Designing a minibinder against a plant DUF1442 protein

The surface covered by the binder was built from helices, strands and neighboring loops. It was largely aromatic and aliphatic, with a few small polar side chains and an arginine. It belonged to an ankyrin repeat/KH domain protein (DUF1442) from Mesangiospermae, of which the sequence below may represent one domain. All structures and binding effects described here were computed, and none was measured.

Target sequence: MKLVWSPETASDAYIDTVKSCKSDKESGVAEFLSATAAGWNARLIVETWSRGDPITTSVGLAVAATHTGGRHVCIVPDEQSKLEYVLAMRGFVTTEVVVVGESVENTMEEFPGVDFLVVDSKRREFVRTLRFAKLSNKGAVLVCKNAMHRAISGFKWHDVLKRGTRVVRSVFLPVGSGLDIVHVGATGRGDSRNLRSRWIRHVDHLSGEEHLFRR

Starting binder, 69 residues: MSILEEVLEYGKNWEINKYFLYAVAYAMAFAGSENGEKALYYLERADRTGSKEDYEKAKEYLRKVAKEL

Predicted complex (target, then binder):
Amino acid sequence: MKLVWSPETASDAYIDTVKSCKSDKESGVAEFLSATAAGWNARLIVETWSRGDPITTSVGLAVAATHTGGRHVCIVPDEQSKLEYVLAMRGFVTTEVVVVGESVENTMEEFPGVDFLVVDSKRREFVRTLRFAKLSNKGAVLVCKNAMHRAISGFKWHDVLKRGTRVVRSVFLPVGSGLDIVHVGATGRGDSRNLRSRWIRHVDHLSGEEHLFRR
Amino acid sequence: MSILEEVLEYGKNWEINKYFLYAVAYAMAFAGSENGEKALYYLERADRTGSKEDYEKAKEYLRKVAKEL
Repeated sequence: MKLVWSPETASDAYIDTVKSCKSDKESGVAEFLSATAAGWNARLIVETWSRGDPITTSVGLAVAATHTGGRHVCIVPDEQSKLEYVLAMRGFVTTEVVVVGESVENTMEEFPGVDFLVVDSKRREFVRTLRFAKLSNKGAVLVCKNAMHRAISGFKWHDVLKRGTRVVRSVFLPVGSGLDIVHVGATGRGDSRNLRSRWIRHVDHLSGEEHLFRR
Repeated sequence: MSILEEVLEYGKNWEINKYFLYAVAYAMAFAGSENGEKALYYLERADRTGSKEDYEKAKEYLRKVAKEL
């Protein structure tokens, strides 16, 4: 299947994010992620945020959601983080803010169909968020921020994602303190018998990663 | 003229535009575009070194990408 990406929607989100954010040490992360999420028409954008985190990525993702007509959800670890997030996001488009309850798994059950997920690699819980996310059956984009400073050693997407999750492609971009990005392919469980897959599976023998190509 | 071509021809500030160009190059590299891959390579090198020459090379590949879109 040929990737459908809207440069117009990406450009609009990019411009709005630049206007809404000031530069910081992670310059470009908010702008890049906003343009990327909007360009791929993300309909359910989920992020994690903790007290003390910069807010600029959150602003960029909220902007993207307005351009796609989708939802932006922020998962926080406690009520104090919720209060700080809500205050920092004052004056921006409304974001759904949810405190993690008894477990990340239970919290992620509330948000099926995630197609764009952003987590912070500096927080140990990022692994559980990736594992228990309820991804869209049409595919998803998952992003680890701060990938140069991971809280765990030996991170590999294959080890973190649920068994049977198809990694289409992963890439590391030197934006901010590193963005590790994976594209998860559509599942076959929702296939119409009349739809033809336009993808050819390819396994990169150097990395072991699977690639889907349009035929 | 596509929006990408407009940004390439009428963009006023390299530092404002580069993250949008990263998003385009990344999306097209993901789709298997050789021009997207080369654009991404020269964008990274231009960003790391400050090279205007590499930025112009990246833009050349992105103009080819625009024809693929």

The binder's second helix supplied most of the initial interface, with additions from its first and third helices and its last residue. Each trial applied one or more edits to the template, meaning the best design up to that point. Edited residues always belonged to the binder.

1. Y19S shortened a tyrosine in the second helix that lay against the target's S27, G28 and V175 and hydrogen-bonded to the S27 backbone. The predicted effect was neutral, and the template was retained. The binder moved, and serine bonded to the backbone of target G28 while touching G28 and F32. These contacts may have compensated for the missing ring.

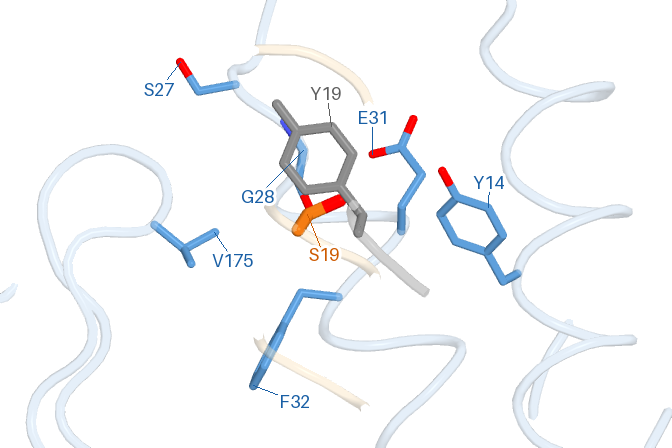
Y19S, with the old side chain in gray, the new one in orange, and target residues including S27, G28, F32 and V175 in blue. The close-ups each come from a single predicted structure, whose polar contacts are dashed; the discussion ignores those that don't recur across predictions.

2. A31L enlarged a second-helix alanine that had no consistent partner on the target. The variant scored above the template and replaced it. In an adjusted pose, leucine reached the target's W40, and binder Y26 gained contact with target T36. Covering the tryptophan with a nonpolar side chain probably buried surface that alanine had left open.

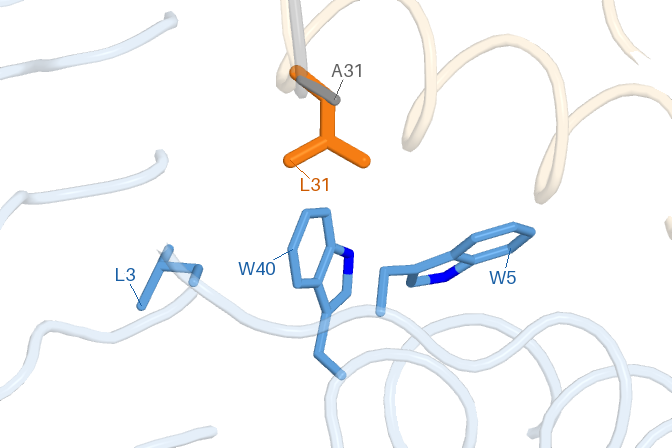
A31L beside target L3, W5 and W40, with the old binder superimposed on the new pose.

3. L31Y+R45Q exchanged that leucine on target W40 and a third-helix arginine that made no lasting contact. The pair was predicted to diminish binding and was dropped. Tyrosine touched the target's L3 and W40 and hydrogen-bonded to its W5 backbone, while Q45 remained unengaged. The binder also moved, and its F30 lost target L3. The bulkier ring may have disturbed neighboring packing, although the two edits were not tested separately.

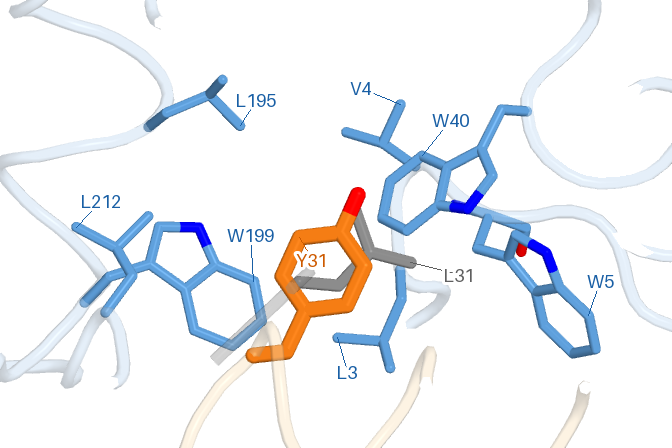
L31Y among target residues including L3, W5 and W40.

4. E44I replaced a third-helix glutamate resting against the target's P174. The result was a better predicted binder and became the template. Isoleucine kept P174 and added target L173. A branched hydrocarbon likely suited this leucine and proline patch better than a carboxylate, which is costly to withdraw from water.

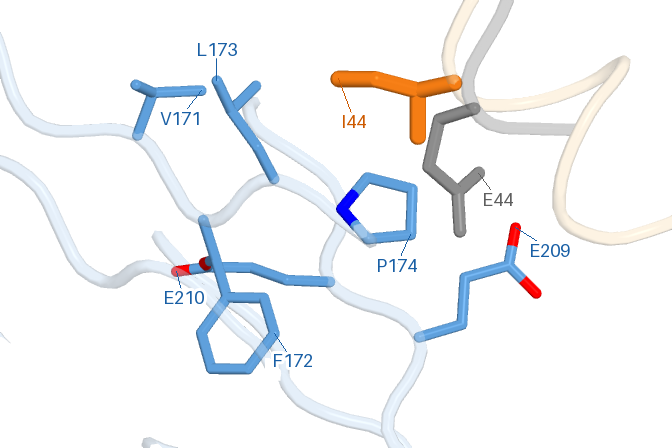
E44I with the target stretch from V171 to P174.

5. Y22F+R48S removed the hydroxyl from a second-helix tyrosine touching the target's F32, L173, P174 and V175, and shortened a third-helix arginine that grazed target F172. This design scored below the template, so neither edit was kept. F22 retained only F32, and S48 found no regular partner. Binder Y19 and Y26 picked up target Y14 and F32, respectively, but apparently without making up for the losses along the target's F172 to V175 stretch.

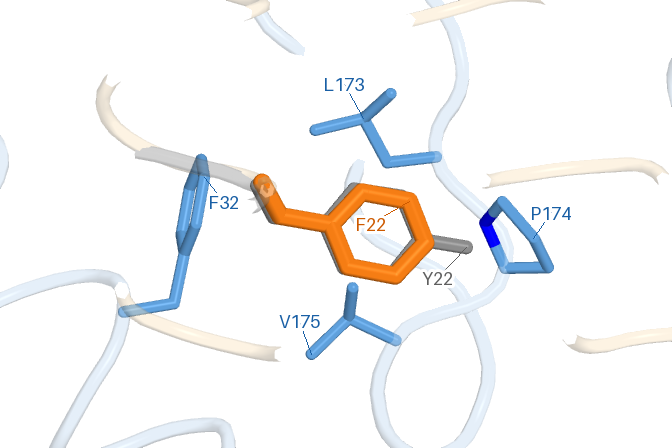
Y22F with target F32, L173, P174 and V175.

6. V24L+I44W enlarged a second-helix valine in marginal contact with target W5 and the isoleucine lying on target L173 and P174. The predicted effect was negative, and the template stood. L24 still only brushed W5, whereas W44 touched target P174 and H211 but gave up L173. Contacts made by the binder's first helix also rearranged. Tryptophan may have fitted the patch less well than isoleucine, but either edit could have been responsible.

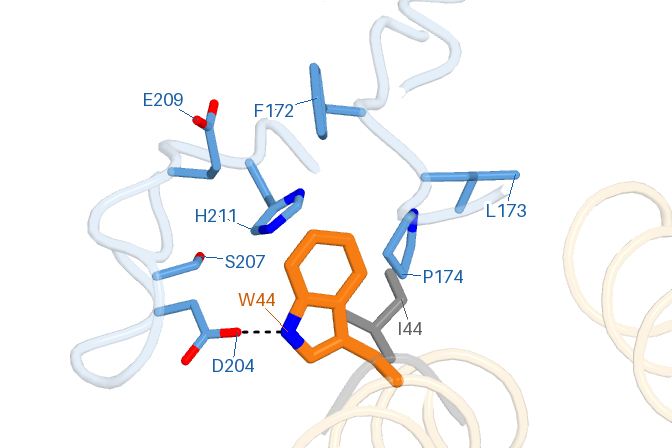
I44W near target residues including L173, P174 and H211.

7. L40D put an aspartate in place of a third-helix leucine that lightly touched the target's V171 and L173. It scored far below the template and was discarded. Aspartate formed a salt bridge with target R169, while binder Y26 lost target T36. The ion pair probably could not repay the cost of placing a charge beside nonpolar residues, and leucine may also have supported the binder's own fold.

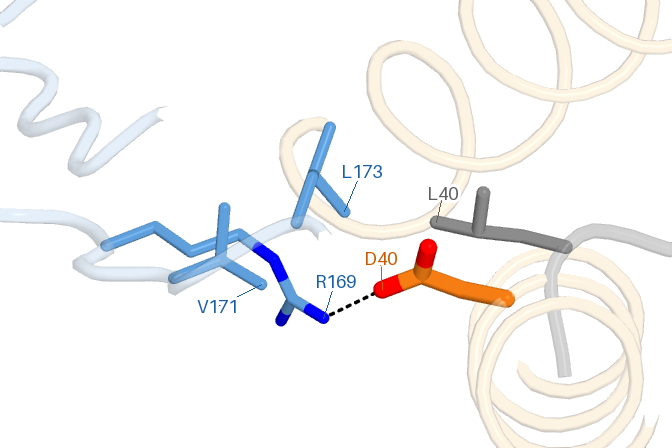
L40D with target R169, V171 and L173.

8. Y10Q altered a loop tyrosine with no persistent target contact. Predicted binding was essentially unchanged, and the template kept Y10. Glutamine likewise stayed out of the interface, although binder Y19 gained contact with target Y14. The position seemed too remote from the target for this exchange to matter.

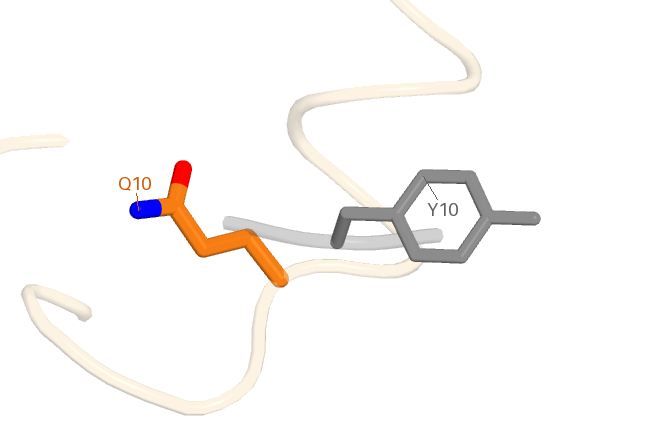
Y10Q, with no target residue near enough to be drawn.

9. F20Q substituted an amide for a second-helix aromatic ring that sat against the target's S11 and Y14. The variant was a much poorer predicted binder and was not carried forward. Glutamine hydrogen-bonded to S11 and still touched Y14, which binder Y19 also reached. The likely loss was the broad nonpolar face of phenylalanine, since a new hydrogen bond often merely replaces one made with water.

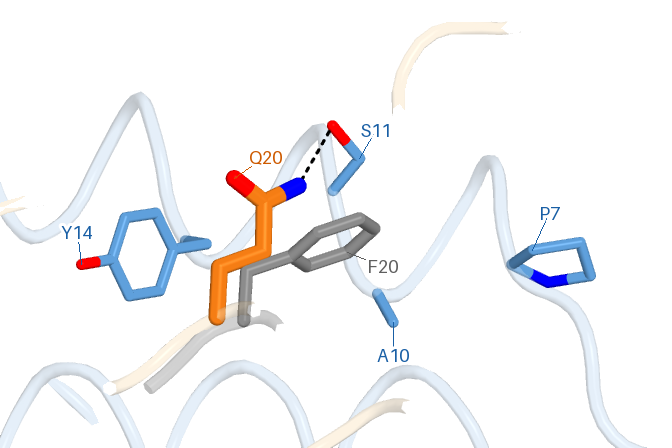
F20Q beside target P7, A10, S11 and Y14.

10. F30K introduced lysine where a second-helix phenylalanine met the target's W40, V168, R169 and H183. The edit was predicted to diminish binding greatly, leaving the template in place. The binder adopted another pose, in which lysine hydrogen-bonded to target S11 and formed a salt bridge with target D12. A positive charge was probably unwelcome at the original site, among nonpolar groups and next to an arginine.

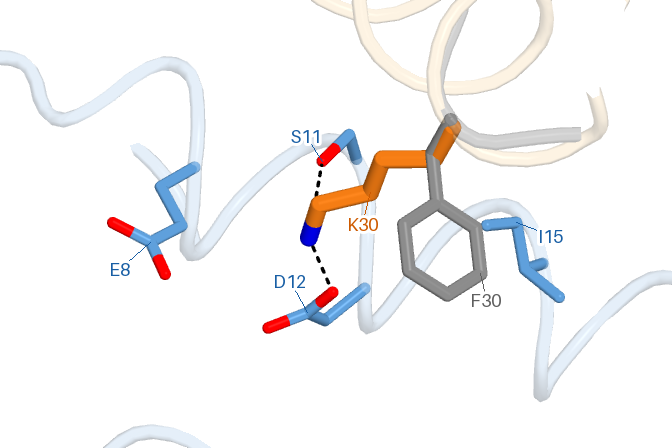
F30K with target E8, S11, D12 and I15, the old binder being overlaid on the new pose.

11. E37R reversed the charge of a third-helix glutamate that formed a salt bridge with the target's R169. The design scored below the template, and E37 stayed. The new arginine paired with target E210 but lay close to the positive target residues R169 and R201. Elsewhere, binder Y41 reached target G208, and binder R48 engaged target L206. Trading attraction to R169 for repulsion likely outweighed these additions.

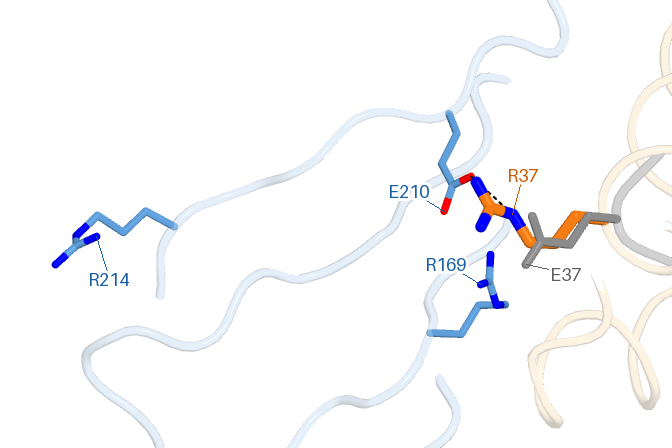
E37R with target R169, E210 and R214.

12. F20P+V24F+L40H changed the phenylalanine on target S11 and Y14, the valine just reaching target W5, and the leucine skimming target V171 and L173. The predicted effect was strongly negative, and all three edits were abandoned. The binder could not be placed reliably, so no new contacts could explain the result. Proline may have disrupted the second helix, and the other edits may have strained packing, but their shares were unknown.

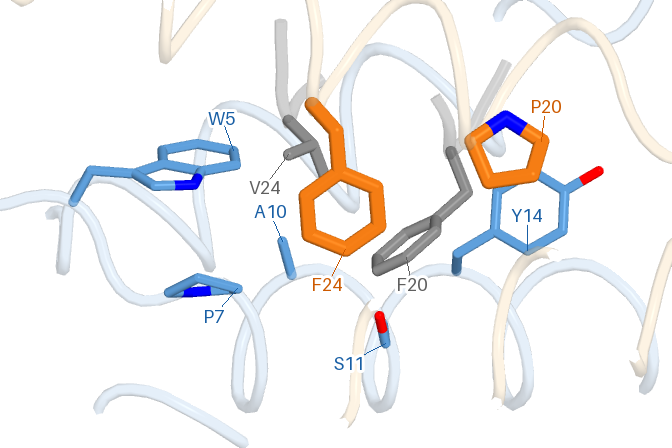
F20P+V24F with target residues including W5, S11 and Y14.

13. Y22F, now alone, edited the tyrosine that spanned the target's F32, L173, P174 and V175. It gave a poorer predicted binder, so the template kept tyrosine. As in trial 5, phenylalanine touched only F32, and this time binder Y26 also lost target T36. Removing the hydroxyl was therefore enough to incur a predicted penalty without R48S. No hydrogen bond to the target had been evident, so the hydroxyl perhaps served to extend or orient the side chain.

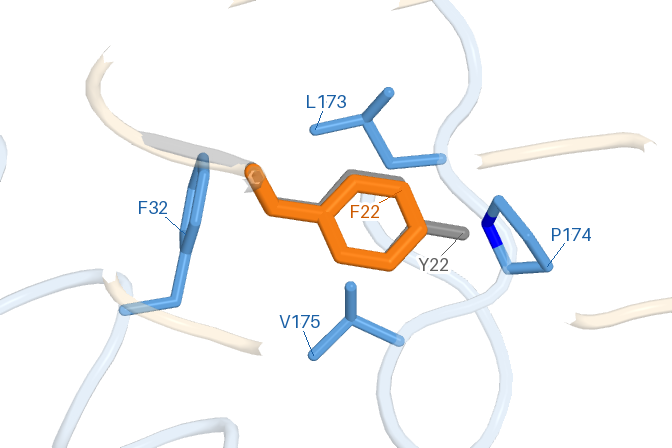
Y22F alongside target F32 and the L173 to V175 segment.

14. N17F+A29M enlarged two second-helix residues that made backbone hydrogen bonds, N17 with target Y14 and A29 with target R169. Together they were predicted to boost binding, and both entered the template. F17 lay against the target's Y14 and I15, and M29 against its R169 and V171. As the binder resettled, its Y19 and F20 gained backbone hydrogen bonds with Y14, while its Y22 and I44 lost target L173. Added nonpolar burial at two well-separated points on the helix was a plausible cause, though neither edit could be credited alone.

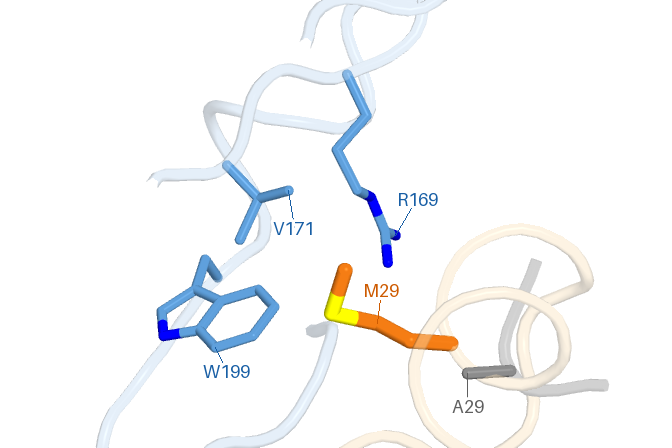
A29M with target R169, V171 and W199.

15. V7I+F30A+Y42W combined edits at two positions without stable target contacts, in the first and third helices, with removal of the ring touching target W40, R169 and H183. The combination scored above the template and succeeded it. A30 kept only W40, and neither I7 nor W42 engaged the target. Binder I16 lost target V18, and the hydrogen bonds from binder F20 to target Y14 and from binder Y26 to target H183 disappeared. These contacts did not explain the gain, which might have arisen within the binder. In this setting, however, position 30 could do without a ring, suggesting that lysine itself had been much of the problem in trial 10.

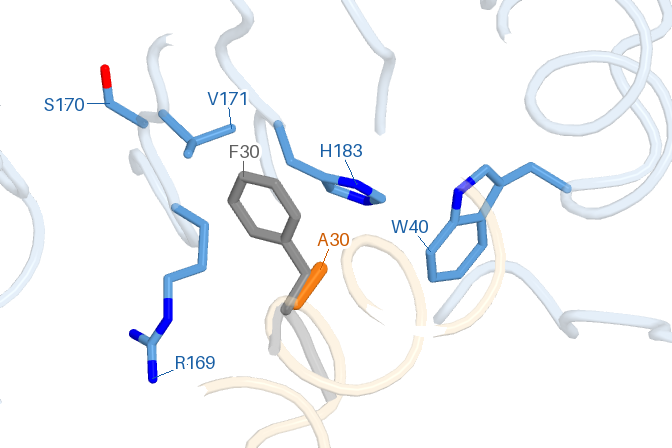
F30A near target residues including W40, R169 and H183.

16. L31A+I44E restored the starting residues where leucine touched target W40 and isoleucine touched target P174. The predicted effect was negative, and the template was unchanged. Alanine contacted the target's M1 instead of W40, while glutamate still met P174. Although the edits came together, the result agreed with trials 2 and 4, which had separately favored a medium-sized nonpolar side chain at each site.

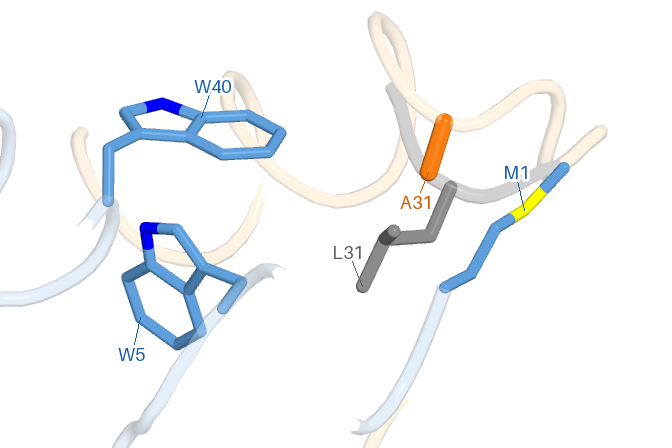
L31A with target M1, W5 and W40.

17. M29L exchanged the methionine that lay along the target's R169 and V171 and made a backbone hydrogen bond with R169. The variant scored about level with the template, which retained methionine. Leucine preserved both interactions with R169 but lost V171, suggesting that this particular V171 contact contributed little.

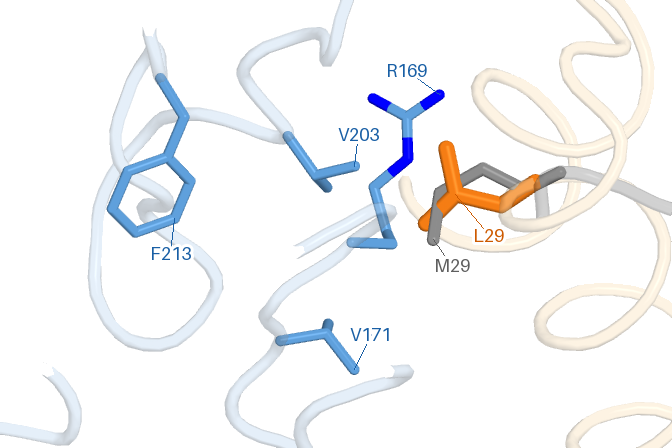
M29L with target R169, V171, V203 and F213.

The best design overall came from trial 15 and carried V7I+N17F+A29M+F30A+A31L+Y42W+E44I. It was a far better predicted binder than the starting design, and its interface was modelled with confidence.

Final binder sequence: MSILEEILEYGKNWEIFKYFLYAVAYAMMALGSENGEKALYWLIRADRTGSKEDYEKAKEYLRKVAKEL

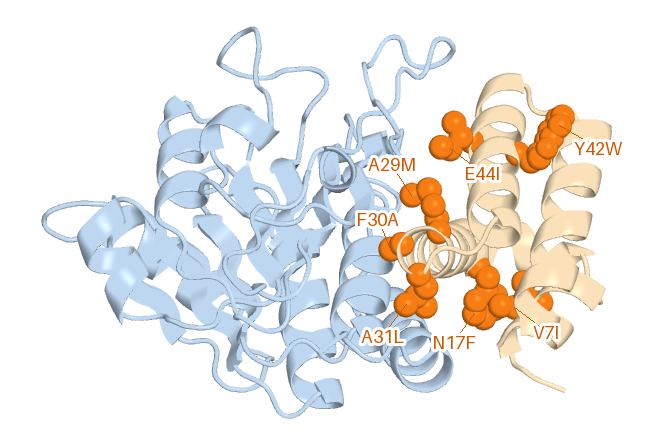
The whole final complex, with the target in pale blue, the binder in pale orange, and side chains that differ from the start as orange spheres.

Against this target, the predictions favored a largely nonpolar second helix rich in aromatic residues. Binder F17, Y19 and F20 gathered around target Y14, binder Y22 met target F32 and V175, and binder Y26, which was never edited, covered target T36, V171 and I181. The evidence was clearest for phenylalanine at position 20 and tyrosine at 22, whereas position 19 had tolerated serine in the starting design. Around these rings, the predictions favored medium-sized aliphatic side chains: L31 on target W40, L40 near target L173, and I44 on target P174. Beside target R169, methionine and leucine served about equally at position 29, and glutamate was preferred to arginine at 37. Alanine sufficed at position 30 in the company of V7I+Y42W.

The predictions argued against glutamine at binder position 20, loss of the hydroxyl at 22, positive charge at 30 or 37, and negative charge at 40 or 44. Large aromatics at 31 and 44 were also suspect, though tested only alongside other edits. In general, they favored preserving well-fitted nonpolar contacts over exchanging them for a new hydrogen bond or salt bridge.